# Substitutions in a minibinder against adenine phosphoribosyltransferase

The target was adenine phosphoribosyltransferase from an Elusimicrobiaceae bacterium.

Target sequence: MPAINYSLRIIKDYPTPNVQFIDINTLLAEPEFFTQVIDKMCQTVQQTLPPEVLSKTAIITPESRGFFFAAPVAYRLGLPFLPIRKKGKIPNKPYRFRITNEYDSYDMEVDEELLLSFPNFIYIDDILATGQTLASVRKAMAAKGKEILLAVHLTSVKSLQTMRDDNPELKNLPLKEIL

Starting binder: GLSAAERARFRAFLLRLRRKAQRVIAEEGGTARRNARRMLAEVEKALRLVDNGNDDDVTVVLFGDDDDDDFFIQIQ

Modelled complex:
Amino acid sequence: MPAINYSLRIIKDYPTPNVQFIDINTLLAEPEFFTQVIDKMCQTVQQTLPPEVLSKTAIITPESRGFFFAAPVAYRLGLPFLPIRKKGKIPNKPYRFRITNEYDSYDMEVDEELLLSFPNFIYIDDILATGQTLASVRKAMAAKGKEILLAVHLTSVKSLQTMRDDNPELKNLPLKEIL
Amino acid sequence: GLSAAERARFRAFLLRLRRKAQRVIAEEGGTARRNARRMLAEVEKALRLVDNGNDDDVTVVLFGDDDDDDFFIQIQ
Repeated sequence: MPAINYSLRIIKDYPTPNVQFIDINTLLAEPEFFTQVIDKMCQTVQQTLPPEVLSKTAIITPESRGFFFAAPVAYRLGLPFLPIRKKGKIPNKPYRFRITNEYDSYDMEVDEELLLSFPNFIYIDDILATGQTLASVRKAMAAKGKEILLAVHLTSVKSLQTMRDDNPELKNLPLKEIL
Repeated sequence: GLSAAERARFRAFLLRLRRKAQRVIAEEGGTARRNARRMLAEVEKALRLVDNGNDDDVTVVLFGDDDDDDFFIQIQ
């Protein structure tokens, strides 16, 4: 598919002076570009993984903004979608695990019974920064004998590529971005 | 940055980031701690620039839905 000619909106001085907030709301409100993003995510998944693998694979995504991409992709591809929720939000027996990044460490959870029903997962999210959230999820899945086969993000932070390349927890994981 | 009040708000934001990175360094190990030390160094550089009146040289880029775990610092 050709490159999508779109740039995310930058909101200056939010929430405080000298902060630039990268906003996805304008993309979500532009059906033409939003559709192109979802189409390219779907095509990327189908071009990376053969159908016999996909038939055994679910999409897994931490809340919140990644859900806006993961759910439409799961719908289009006819794949299960397992949301990873903040602590306390899973009503059945939760599999709880730690997300650790550069500025925070907190618990998230996913429905354990549903997680155990699938051997393989596709990770979908909005922005790939240091990759530490993805690495934490990958580690949590591996602890249950599950594999993330592919991670697809809307975009990545280019200046942080070295931090991702140096992270052994991301080794051999295909990373794809759309913008 | 421009006004003294605006500079004070940005400085307070950077101090929150510093505390957050310091907490990760104290509580975690491995790659997360190493990366938090890298980010702490960037926050400390940013604080020095702001305190020296060079706040125009520092930008923080924030991603996500107001969760602090999706940001980085640009220094010119």

All structures and effects on binding described here were computed, not measured.

## The helical face near target residues 98–106

Step 1 made E28→N in a binder loop, where the glutamate formed a salt bridge with target R98, hydrogen-bonded to S105 and lay against T100. Predicted affinity held level, and the starting binder remained the template. The shorter, neutral asparagine only grazed T100 and S105, suggesting that the salt bridge contributed little overall.

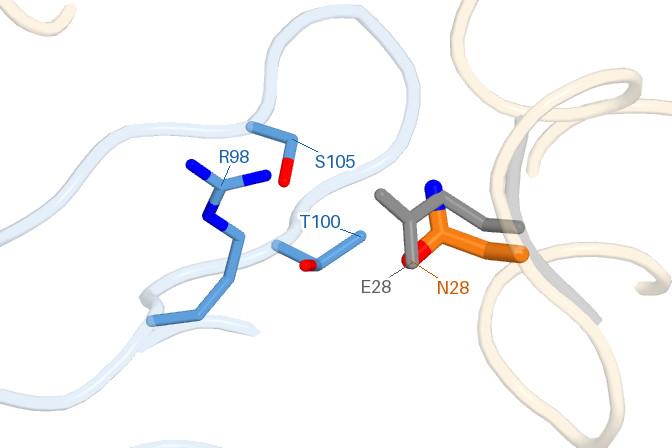
E28→N beside target R98, T100 and S105, with the old side chain gray, the new one orange and target residues blue. Only one of the repeated predictions is pictured each time, with dashes for its possible hydrogen bonds; the description keeps to bonds found in a majority of the models.

Step 2 combined A36→K/D67→S. The alanine, in the binder's second helix, rested on target E102, while the loop aspartate brushed Y106. The pair gave a predicted loss and was dropped. K36 hydrogen-bonded to the backbone of target N101 and E102, and S67 made only glancing contacts. Binder V24 and N35 both lost E102, so the long lysine may have disturbed nearby packing, though it was not tested alone.

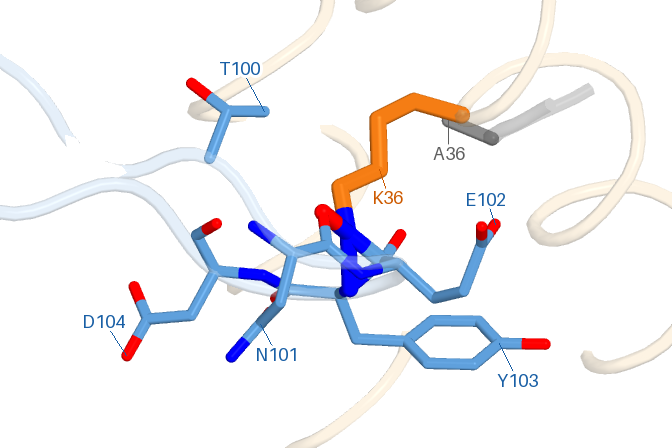
A36→K with target residues T100 through D104.

Step 3 tried M39→L in the second helix, where methionine touched target E102, Y103 and M163. The design ranked alongside the template and was not adopted. Leucine kept E102 and Y103 but lost M163, and binder D69 gained a backbone hydrogen bond to Y103. A shorter hydrophobic side chain seemed sufficient here.

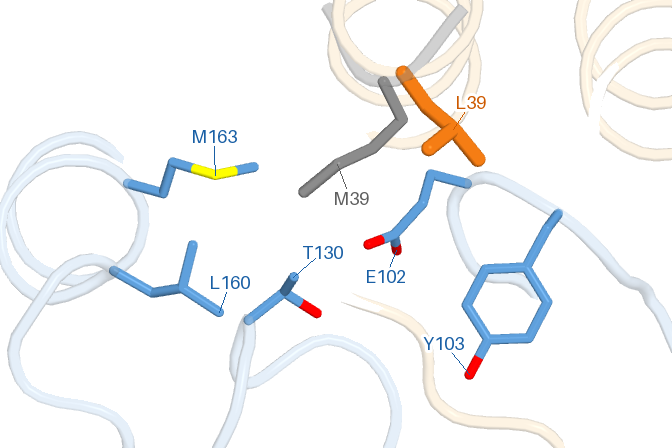
M39→L near target E102, Y103 and M163.

Step 4 introduced V24→Y/V60→Q. V24, in the binder's first helix, sat against target E102, Y103 and D104; V60, in its first strand, made backbone hydrogen bonds with N18 and Q20. The design ranked far lower and was discarded. The complex could not be modelled reliably, leaving no new contacts to interpret. Tyrosine might have crowded the interface, or polar glutamine might have unsettled the strand.

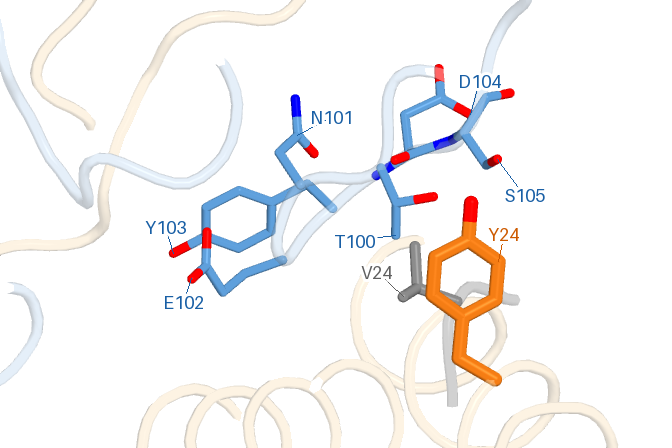
V24→Y with target residues T100 through S105.

## The strands and the surface around target residues 17–22

Step 5 placed Q74→K in the binder's second strand, at a position with no consistent target contact. Predicted binding was essentially unchanged, so the template stayed. Lysine found no lasting partner either, which probably explains why the added charge mattered little.

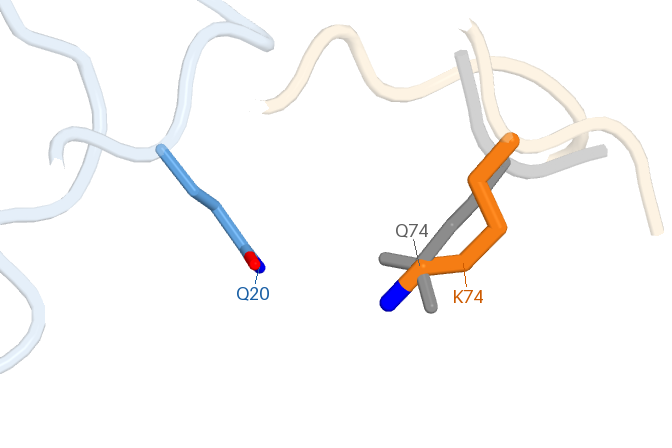
Q74→K with target Q20.

Step 6 changed the first helix with F10→H/K20→I. The phenylalanine covered target P17, N18 and V19, and the lysine lay along Y103. This variant was predicted to bind more weakly and was set aside. H10 hydrogen-bonded to the P17 backbone and touched N18 but no longer V19. I20 met Y103 and D104, while binder A21 and V24 lost Y103. Poorer hydrophobic coverage at either site could have been responsible.

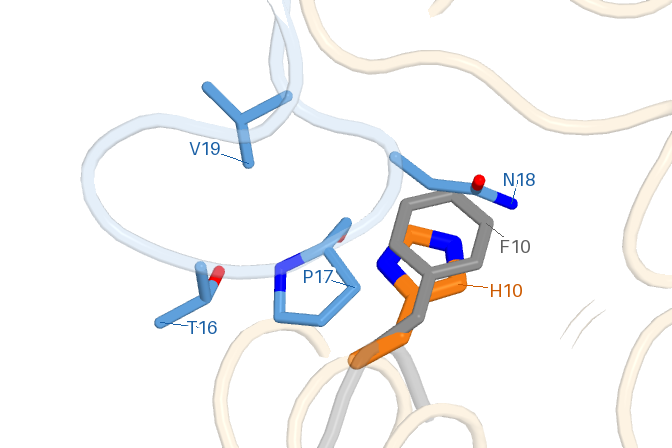
F10→H beside target T16, P17, N18 and V19.

Step 7 tested F63→Y just after the binder's first strand, where the ring nestled against target I22, I127 and V157. There was no clear predicted gain or loss, and phenylalanine was retained. Tyrosine touched the same residues, suggesting that this hydrophobic patch accommodated either ring and gained nothing from the hydroxyl.

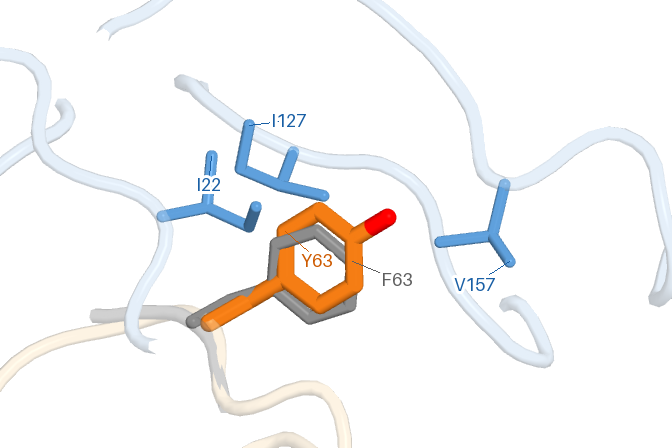
F63→Y against target I22, I127 and V157.

Step 8 replaced two loop aspartates with D55→T/D67→G. Binder D55 had a backbone hydrogen bond to target N18, and D67 skimmed Y106. The ranking hardly moved, and neither substitution was kept. T55 preserved the bond, as might be expected of a main-chain interaction. G67 was only marginally in contact with target D104, while binder D66 picked up a salt bridge with K86.

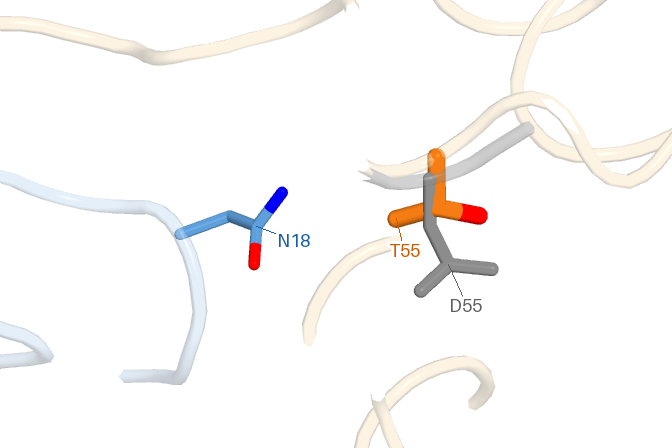
D55→T next to target N18.

## The helices near target Y103 and Q132

Step 9 made A21→G/A32→L. In the binder's first helix A21 touched target Y103, and in its second A32 touched T100. Predicted affinity stayed about where it was, as did the template. L32 reached further, adding target N101, E102 and Q132, but G21 made little contact and binder E28 lost its bonds to R98 and S105. These changes may have offset each other.

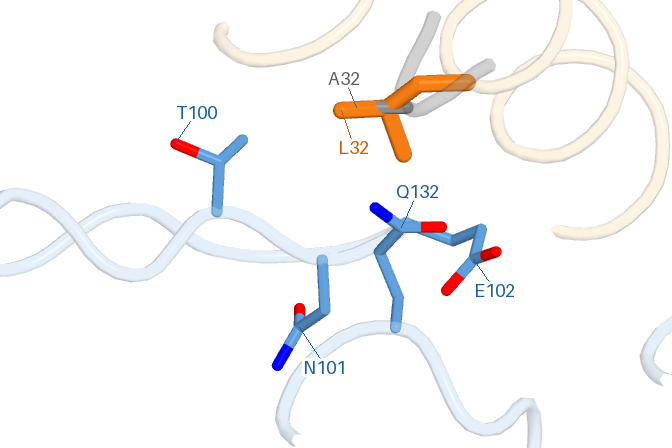
A32→L among target T100, N101, E102 and Q132.

Step 10 paired N35→D/M39→L in the second helix. Both original residues contacted target E102 and M163, and the methionine also met Y103. The design was predicted to bind more tightly and became the template. D35 left E102, stayed against M163 and hydrogen-bonded to target Q132, whose amide can donate to a carboxylate. L39 behaved as in step 3. Binder R9 and D69 also gained hydrogen bonds, to target P15 and Y103 respectively. Since M39→L alone had been neutral, the aspartate probably supplied the gain, though it may have needed the leucine.

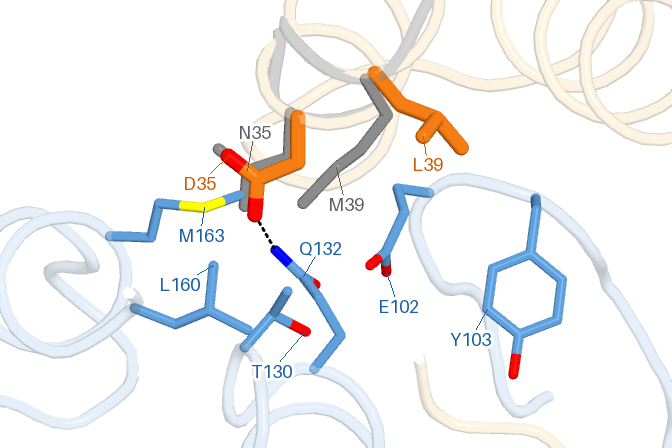
N35→D/M39→L near target E102, Y103, Q132 and M163.

## The strand pairing and the acidic binder loop

Step 11 applied R9→V/V60→A to the new template. R9, in the first helix, hydrogen-bonded to the backbone of target P15 and lay on P17; V60 paired with N18 and Q20. A large predicted loss followed, and the pair was rejected. V9 touched target T16 and P17 but could not supply the side-chain hydrogen bond, while A60 kept the backbone pairing. Valine favors strands more than alanine or glutamine does, so losing it may have mattered both here and in step 4, but neither step isolated position 60.

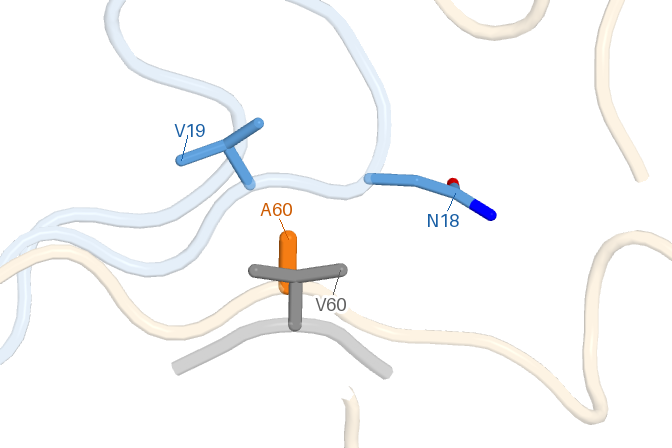
V60→A alongside target N18 and V19.

Step 12 altered the binder's acidic loop with D67→Q/D70→E. In this template D67 formed a salt bridge with target K86, and D70 touched A129. The pair was not expected to change affinity appreciably and was left out. Q67 stayed against K86 without the charge pairing. E70 kept A129 and gained a backbone hydrogen bond to Y103, but brought its negative charge close to target E102, possibly cancelling any benefit.

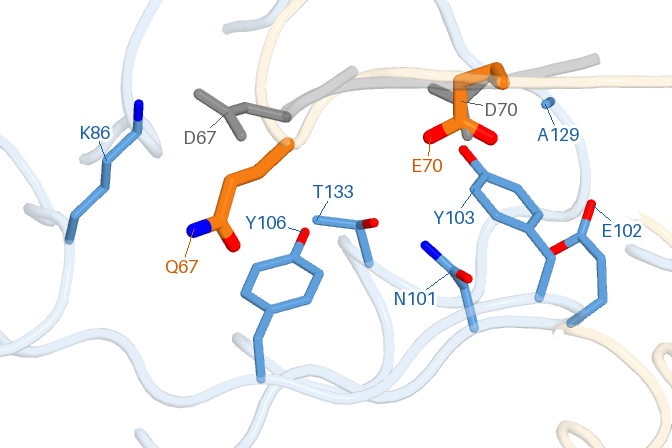
D67→Q/D70→E near target K86, E102, Y103 and A129.

Step 13 combined A36→D/L62→I. The helical alanine sat on target E102; the strand leucine contacted V19 and F21 and paired through its backbone with Q20 and I22. Predicted affinity fell sharply, and the template was kept. I62 preserved those contacts, whereas D36 lost E102 and only brushed N101 and Q132. Binder V24 also lost E102, as in step 2. Position 36 may have had little room for a larger, charged residue, with aspartate also repelling E102, although an effect of isoleucine could not be excluded.

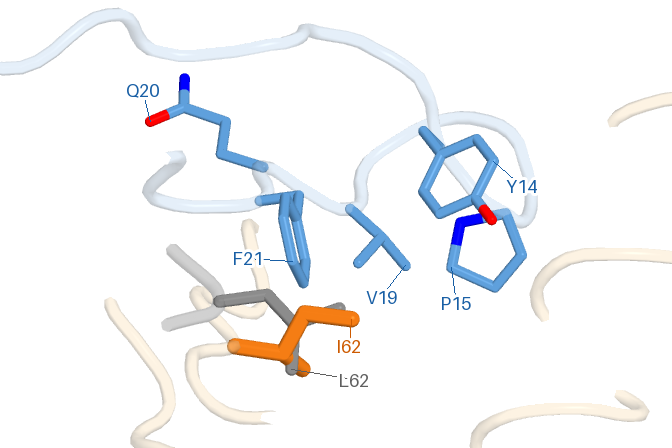
L62→I beside target P15, V19, Q20 and F21.

Step 14 made D70→P, replacing the loop aspartate that touched target A129. This design ranked higher and took over as the template. Proline settled against target I127, while binder D68 gained contact with Y106, L62 with P15 and F10 with V19. A salt bridge between binder K20 and target D104 was lost. Unlike aspartate or glutamate, proline offered an uncharged ring to a hydrophobic neighbor, and it may also have stiffened the loop.

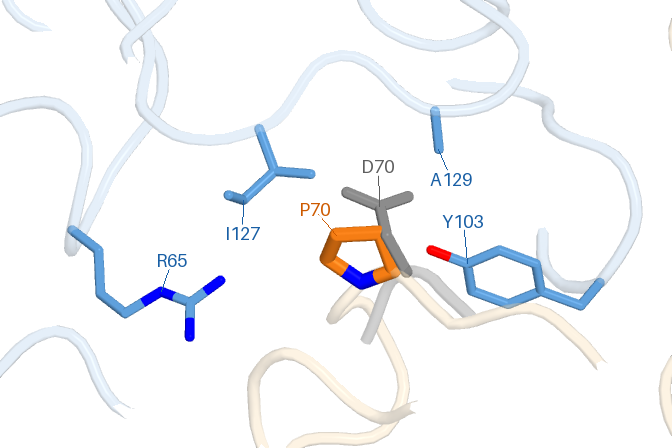
D70→P with target R65, Y103, I127 and A129.

Step 15 tried F71→V in the binder's second strand, where the ring lay against target Y103. The substitution was expected to reduce affinity and was not carried forward. Valine still reached Y103 and the salt bridge from binder K20 to target D104 returned, so the contacts alone did not explain the loss. The smaller side chain may have covered the tyrosine less well or given less support to the binder's own fold.

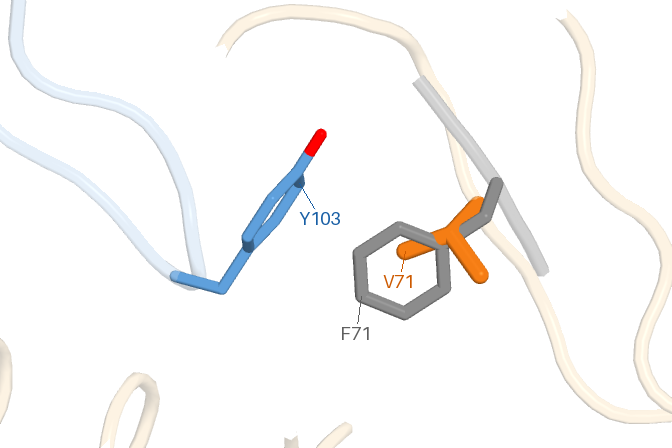
F71→V against target Y103.

## The resulting complex

The best design came from step 14 and carried N35→D/M39→L/D70→P. It ranked far higher than the starting binder, and its interface was predicted with confidence.

Final binder: GLSAAERARFRAFLLRLRRKAQRVIAEEGGTARRDARRLLAEVEKALRLVDNGNDDDVTVVLFGDDDDDPFFIQIQ

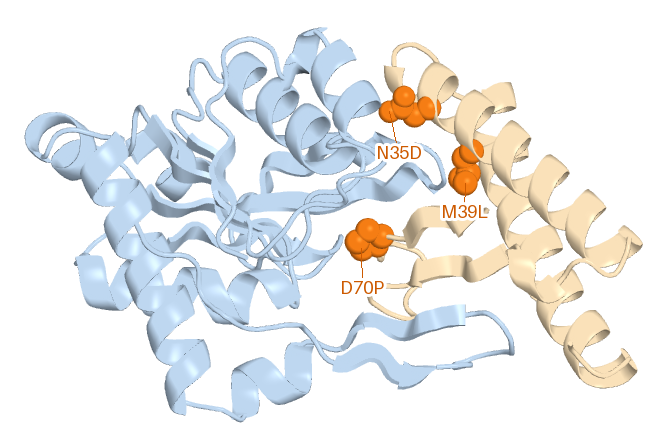
The whole final complex, with the target pale blue, the binder pale orange and side chains that differ from the start as orange spheres.

## What the predictions favor

The modelled interface rested on binder residues 58–62 running along target N18–I22, with binder R9, F10 and F13 covering the neighboring P15–V19 stretch. A second region centered on target E102 and Y103, met by binder V24, A36, L39 and F71. The predictions favored an aromatic ring at binder position 71, an aspartate at 35 to hydrogen-bond with target Q132 (tested only alongside L39), and a proline at 70 against target I127. Either phenylalanine or tyrosine suited 63, and methionine or leucine suited 39. Binder positions 28, 55, 67 and 74 tolerated changes in charge.

The clearest single substitution to avoid was shrinking binder F71 to valine. Paired substitutions also argued, less directly, against a charged residue at 36 and against replacing V60, and for caution at R9, F10, K20, V24 and L62. Extra contacts alone did not reliably bring a predicted gain.